# Mutating a minibinder against a ketopantoate reductase domain protein

The target is a ketopantoate reductase N-terminal domain-containing protein from Actinomycetes.

Target sequence: MTESPWSVAVVGPGGVGGLVGALLTRAGHPVVYVARPDTVAALTASGLDVSSVQYGDFHVPAAAVPRLASPVDVCVVAVKATTLGAALDCVPAQVLGDSLLLPLLNGVDHMTVLRRSFPAA

Starting binder sequence: MERRRFVEDGVTFIIEADGDTVRLVRVSKATNREAIRESIRLIMKAQEEGDTLSANLLLQAFIALMASQ

Co-folded model of the target and the binder:
Amino acid sequence: MTESPWSVAVVGPGGVGGLVGALLTRAGHPVVYVARPDTVAALTASGLDVSSVQYGDFHVPAAAVPRLASPVDVCVVAVKATTLGAALDCVPAQVLGDSLLLPLLNGVDHMTVLRRSFPAA
Amino acid sequence: MERRRFVEDGVTFIIEADGDTVRLVRVSKATNREAIRESIRLIMKAQEEGDTLSANLLLQAFIALMASQ
């Protein structure tokens, strides 16, 4: 293995988080979504359908867990500020370690896809 | 056409926007992995400053860098 893709966790698979994770999956990165159990079941069963003017329409499989159990290189946190504390409980600090943490807070909605085809909307 | 320059720790991003199309034109001084790390720092900085336009452009740069490996 002469090159290792970056492993990515995405906390909050709706909206921008789902889009970012899907784009990174398409680019060949291992992505795991962190979400509520019903969303995990939906993502695992159906994956993600992206419909985006900017990035086109495509489908990716989606690996998902209710709680992060393995280290990643980047953790994208794409939840609203009001739910951030609860979301971070699902990504323990000892698991994250030296991961680069990318919070996507207010003001990144402009990149939101128009529709996603997964039941947990 | 709008063009924005972002510089962080010696890494330069030039991002061009033309209507709905955004592209990364230039990363002038960094390995791809260094550029990815600096794009994350720049996104966080833009968000802390309330500069949502820059944060969105930088997020697109991050995605493009990750896709180019």
């Amino acid at each position: 293995m002469t090159e290792s893709p970056w492993s990515v966790a995405v906390v909050g698979p709706g909206g921008v988080g789902g889009l970012v994770g899907a784009l990174l999956t398409r680019a060949g990165h291992p992505v795991v979504y962190v979400a509520r159990p019903d969303t995990v079941a939906a993502l695992t069963a159906s994956g993600l359908d992206v419909s985006s003017v900017q990035y086109g329409d495509f489908h990716v499989p989606a690996a998902a867990v209710p709680r992060l159990a393995s280290p990643v290189d980047v953790c994208v946190v794409a939840v609203k500020a009001t739910t951030l504390g609860a979301a971070l409980d699902c990504v323990p600090a000892q698991v994250l370690g030296d991961s680069l943490l990318l919070p996507l807070l207010n003001g990144v909605d402009h990149m939101t896809v128009l529709r996603r085809s997964f039941p947990a909307a | 056409m709008e063009r924005r320059r972002f510089v962080e720790d010696g890494v330069t991003f030039i991002i061009e926007a033309d209507g709905d199309t955004v592209r990364l034109v230039r990363v002038s001084k960094a390995t791809n992995r260094e550029a990815i790390r600096e794009s994350i720092r720049l996104i966080m900085k833009a968000q802390e400053e309330g500069d949502t336009l820059s944060a969105n452009l930088l997020l697109q740069a991050f995605i493009a860098l990750m896709a180019s490996q």

All structures and binding outcomes here are computed predictions, not measurements.

## M44E

Binder M44, in helix 1, rests against target P103. Is M44E predicted to strengthen or weaken binding?

Neither; predicted binding stays about the same, and the starting design remains the incumbent. Glutamate still meets P103, so that contact apparently does not require methionine.

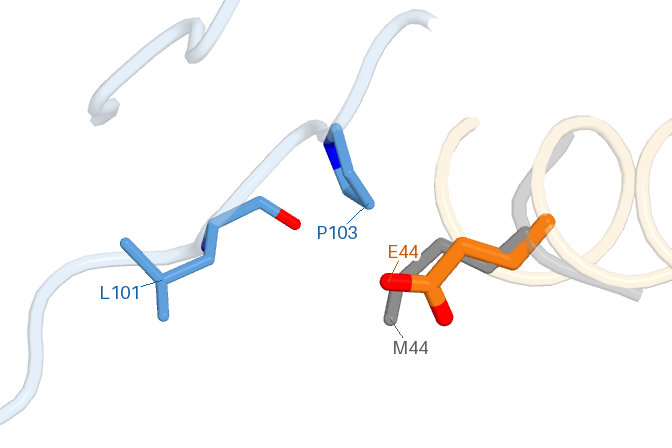
M44E beside target L101 and P103, with the old side chain gray, the new one orange and target residues blue. These views use one predicted model apiece and draw its polar contacts as dashes; the text counts only contacts that most of the models share.

## T52S and F62W

In helix 2, binder T52 touches target G107, and binder F62 touches target L102. After T52S and F62W, does predicted binding go down?

No, it stays level, and neither mutation is kept. Serine makes no lasting contact, while tryptophan reaches target V20, L24 and L102. A loss and a gain may cancel, or both may matter little.

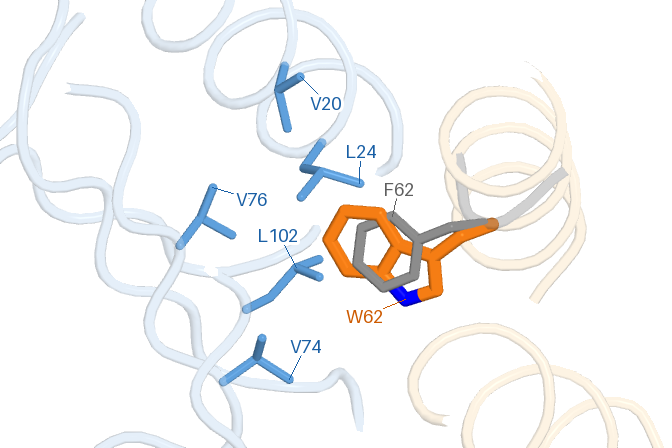
F62W among target V20, L24, V74, V76 and L102.

## R33I and I43V

In helix 1, binder R33 lies against target W6 and hydrogen-bonds to the backbone of target S4. Binder I43 meets target L102. Weaker or stronger: predicted binding with R33I and I43V?

Neither, so the incumbent stays. The new side chains still touch W6 and L102, respectively. The S4 bond and some contact with target H29 disappear, perhaps offset by a new hydrogen bond from the backbone of binder D20 to target Q54.

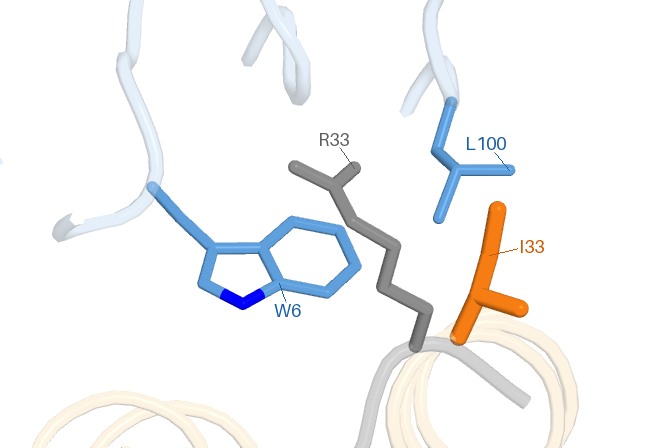
R33I near target W6 and L100, with the old binder overlaid on the new pose.

## R33K and M44V

Binder R33 contacts target S4 and W6, while binder M44 contacts target P103. Should we expect R33K and M44V to leave binding intact, or change it?

They are predicted to leave it intact, and are not carried forward. Lysine keeps W6 but loses the S4 hydrogen bond, and valine keeps P103. The S4 bond again looks dispensable.

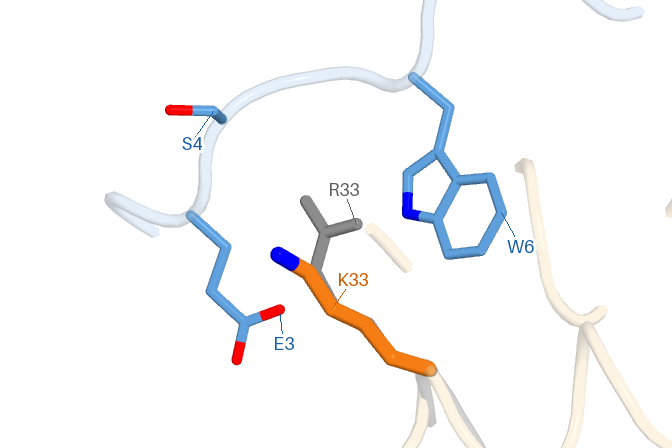
R33K beside target E3, S4 and W6.

## T31S

Binder T31 sits in a loop, with no persistent target contact. Is T31S predicted to strengthen or weaken binding?

Neither; the prediction is about the same, and the incumbent stands. Serine does not engage the target either, which probably explains why losing a methyl group matters so little.

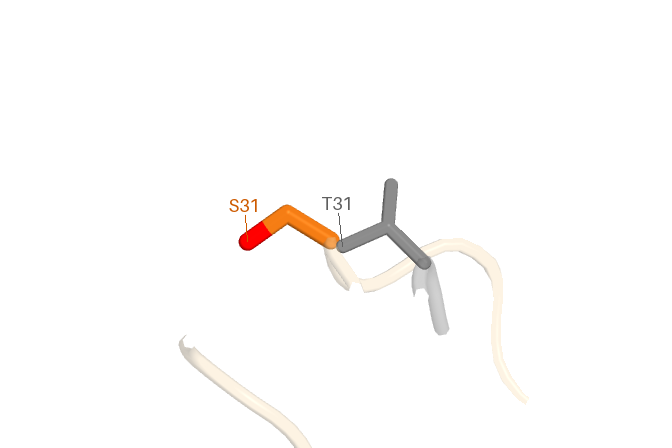
T31S, with no target residue near enough to draw.

## R33K and N56L

Binder R33 contacts target S4 and W6. In helix 2, binder N56 touches target V108 and hydrogen-bonds to the backbone of target G107. With R33K and N56L, does predicted binding fall?

No, it holds steady, and the incumbent is unchanged. Lysine retains only W6. Leucine meets target V108 and L114, and binder Q60 gains contact with target F118. Added nonpolar contact may compensate for the lost hydrogen bonds.

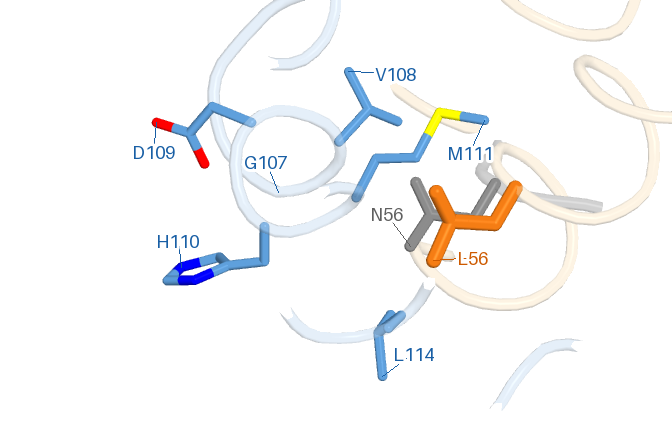
N56L near target G107, V108, M111 and L114.

## Q60H

Binder Q60, in helix 2, hydrogen-bonds to target Q54. Weaker or stronger: the modelled binding of the Q60H mutant?

Stronger in the prediction, making this the new incumbent. Histidine hydrogen-bonds to target Q54 and Y55 and leans against the tyrosine. Elsewhere, binder D20 meets target V53, binder I63 meets target Y55, and the backbone of binder V22 bonds to target Q54. A ring that offers both polar atoms and a flat face plausibly suits this polar, aromatic target loop.

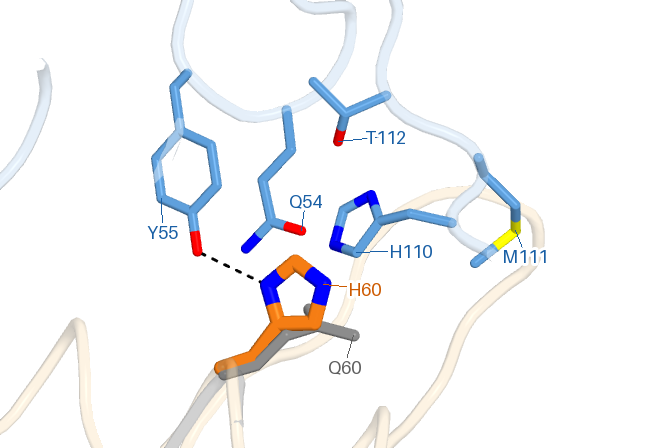
Q60H with target Q54, Y55, H110, M111 and T112.

## T21I and R33D

Binder T21, in strand 3, only grazes target Q54, and binder R33 now just rests against target W6. Should we expect T21I and R33D to preserve binding, or alter it?

They alter predicted binding for the better, and both enter the incumbent. Isoleucine settles against Q54, perhaps because its larger nonpolar surface fits the glutamine's carbon chain. Aspartate touches and hydrogen-bonds to W6, despite the like charge of nearby target E3, and binder R37 also reaches W6. Either mutation could account for the gain.

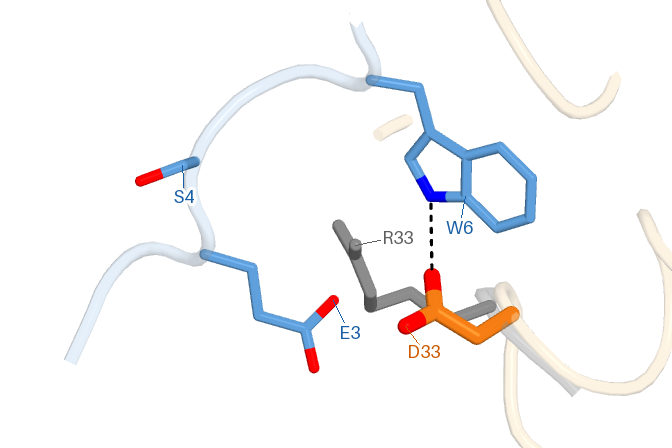
R33D beside target E3, S4 and W6.

## Q47M and A67E

Binder Q47, in helix 1, hydrogen-bonds to the target backbone at P103 and L105. Binder A67, in helix 2, brushes target A27 and H29. Are Q47M and A67E predicted to strengthen or weaken binding?

They are predicted to strengthen it, and this mutant becomes the incumbent. Methionine lies along target P103, L104 and L105, while glutamate skims target L23, R26, A27 and Y55. Binder I40, E48 and Q69 gain contacts with target V74, M111 and S4, respectively, and binder R37 leaves target W6. Flexible, nonpolar methionine may suit this hydrophobic stretch, though its effect is not separated from glutamate's.

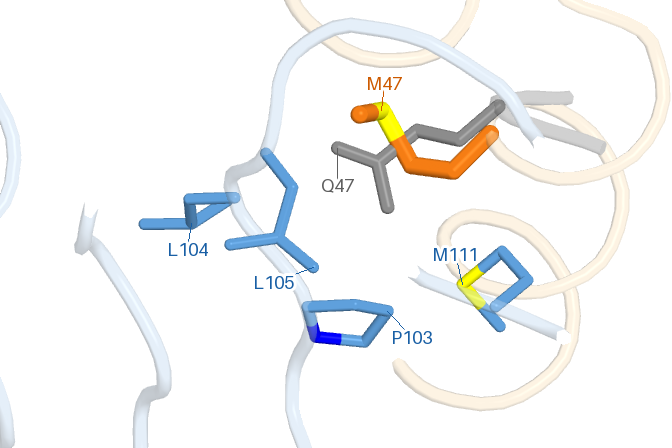
Q47M with target P103, L104, L105 and M111.

## D33R

Binder D33 touches and hydrogen-bonds to target W6. After D33R restores arginine, does predicted binding drop?

No, it stays level, and the incumbent keeps aspartate. Arginine touches W6 without the hydrogen bond. Neither that bond nor the charge seems important, which indirectly suggests that T21I contributes more than R33D to their joint gain.

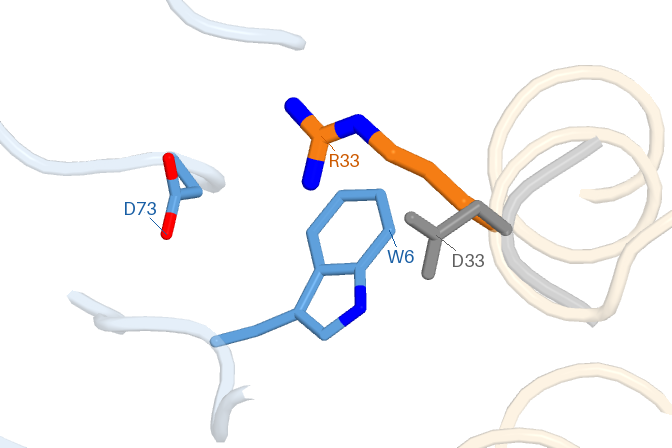
D33R near target W6 and D73.

## M47Q and H60Q

Binder M47 lies along target P103 through L105, and binder H60 engages target Q54 and Y55. Weaker or stronger: computed binding with M47Q and H60Q?

Far weaker in the prediction, so the incumbent stays. Binder Q47 recovers its bonds to the target backbone and touches target L105 and V108, but binder Q60 holds only target Q54. The binder shifts, its I21 and V22 lose target Q54, and its I40 loses target V74. Since Q60H helps on its own, reversing it probably explains some of the loss; the share due to M47Q is unknown.

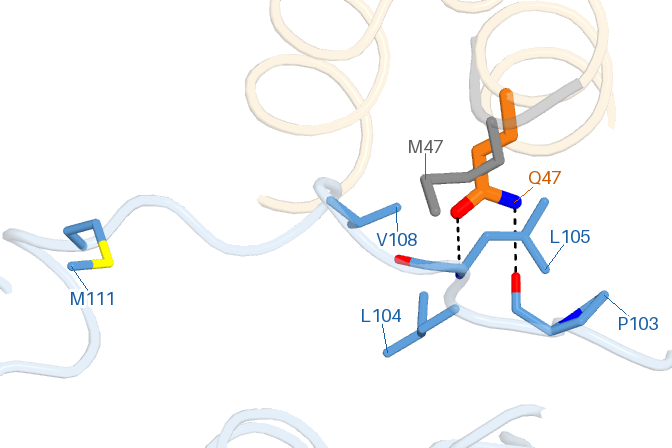
M47Q among target P103, L104, L105, V108 and M111.

## I36Y

Binder I36, in helix 1, sits against target W6. Should we expect I36Y to leave binding intact, or change it?

Predicted binding changes greatly for the worse, and isoleucine stays. Tyrosine still meets W6, but binder F62 loses target L24, and binder Q69 loses target S4 and W6. The bulkier ring may disturb the fit of neighboring side chains.

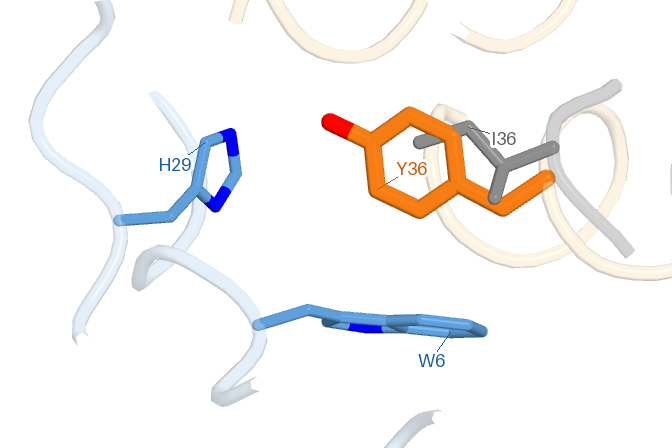
I36Y beside target W6 and H29.

## I36W

The same binder isoleucine, next to target W6, now becomes tryptophan. Is I36W predicted to strengthen or weaken binding?

It is predicted to weaken it sharply, and the incumbent stands. Tryptophan reaches target W6, V74 and L100, and binder H60 adds contact with target Q54. However, the binder moves, separating its F62 from target L24 and breaking its Q69 bond to target S4. As with tyrosine, a large ring seems hard to accommodate here.

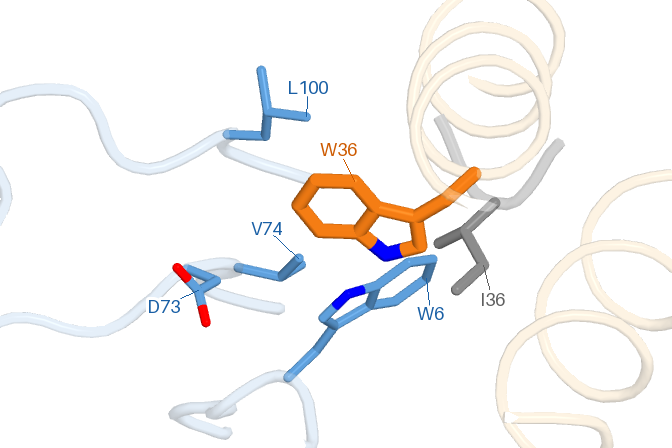
I36W among target W6, D73, V74 and L100.

## I40L and L59V

Binder I40, in helix 1, contacts target V74, L100 and L102. Binder L59, in helix 2, contacts target V20 and L104. After I40L and L59V, does predicted binding go down?

Yes, a long way, so neither is kept. The new leucine loses V74, and valine trades V20 for target M111. Binder E48 loses M111 and its salt bridge to target R115, although binder R37 and M47 gain target W6 and V108, respectively. Both mutations preserve nonpolar character, so shape probably matters at one or both positions.

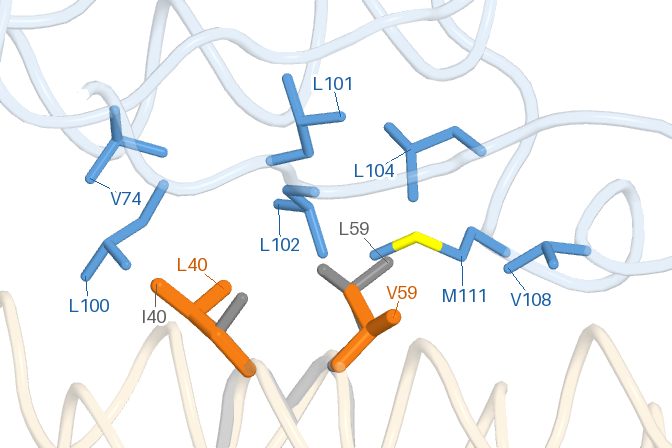
I40L and L59V with target V74, L100, L102, L104 and M111.

## I21V and L59Y

Binder I21 rests on target V53 and Q54, and binder L59 on target V20 and L104. Weaker or stronger: predicted binding with I21V and L59Y?

Much weaker by prediction, leaving the incumbent in place. Valine only grazes Q54, while tyrosine keeps L104 and exchanges V20 for target L102. Binder R37 moves from target L100 to W6, and binder E48 loses target M111. Both replacements of binder L59 give up V20, a possible common cause, but neither is tested alone.

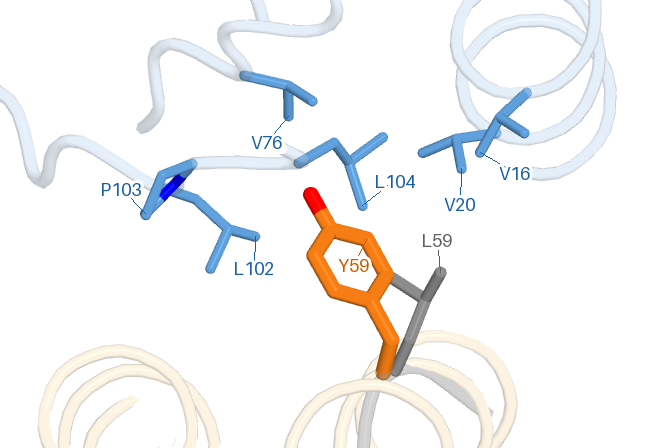
L59Y among target V16, V20, V76, L102 and L104.

## F62W and E67N

Binder F62 contacts target L24 and L102, while binder E67 lightly brushes target L23, R26, A27 and Y55. Should we expect F62W and E67N to preserve binding, or change it?

Predicted binding becomes far worse, and both are dropped. Tryptophan adds target V20, asparagine settles against A27, and binder Q69 loses target S4, W6 and H29. Because F62W is tolerated alongside T52S, E67N may be responsible, but the incumbent has changed since that comparison, and the contacts do not settle the matter.

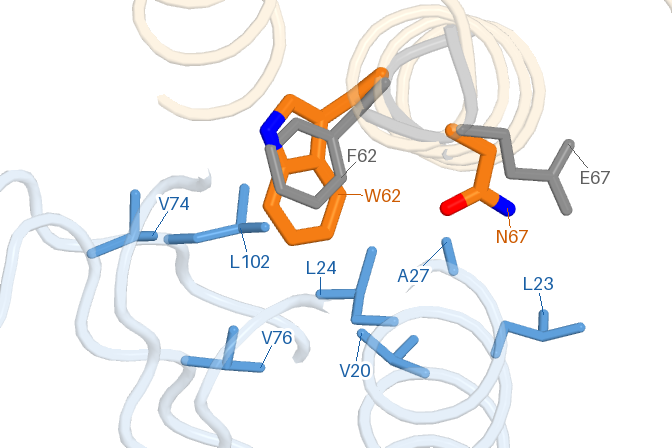
F62W and E67N with target V20, L23, L24, A27 and L102.

## The resulting design

The best design is the incumbent carrying T21I, R33D, Q47M, Q60H and A67E. Its predicted binding is far better than the starting design's, and its interface is modelled with confidence.

Final sequence: MERRRFVEDGVTFIIEADGDIVRLVRVSKATNDEAIRESIRLIMKAMEEGDTLSANLLLHAFIALMESQ

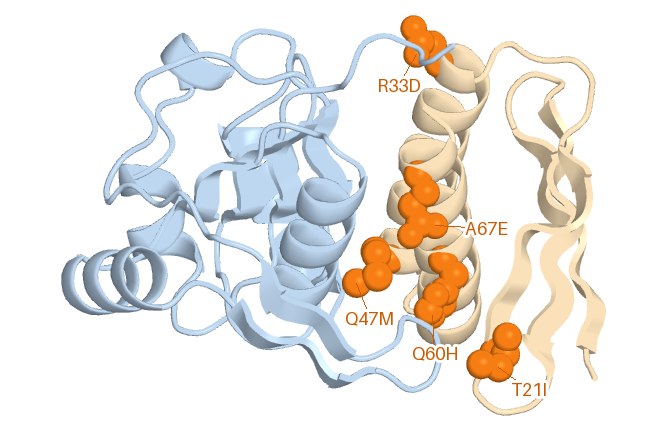
The whole final complex, with the target pale blue, the binder pale orange and the mutated side chains as orange spheres.

## What this target wants from a binder

The predictions favor a closely fitted nonpolar core. Binder I40, I43 and M47 cover target V74, L100 and L102 through L105, while binder L59, F62 and I63 meet target V20, L24 and L23. Binder I36 and M66 flank target W6.

Around that core, they favor histidine at binder position 60 facing target Q54 and Y55, the only gain traced to a single mutation. Binder I21 and the V22 backbone engage the same loop, binder E48 pairs with target R115, and binder Q69 bonds to target S4. Binder M47 and E67 are supported as a pair, while positions 31, 33 and 44 tolerate the replacements tried.

The predictions disfavor large aromatic side chains at binder position 36 and the pairs M47Q with H60Q, I40L with L59V, I21V with L59Y, and F62W with E67N. Preserving the surrounding fit appears to matter more than extending the reach of any one side chain.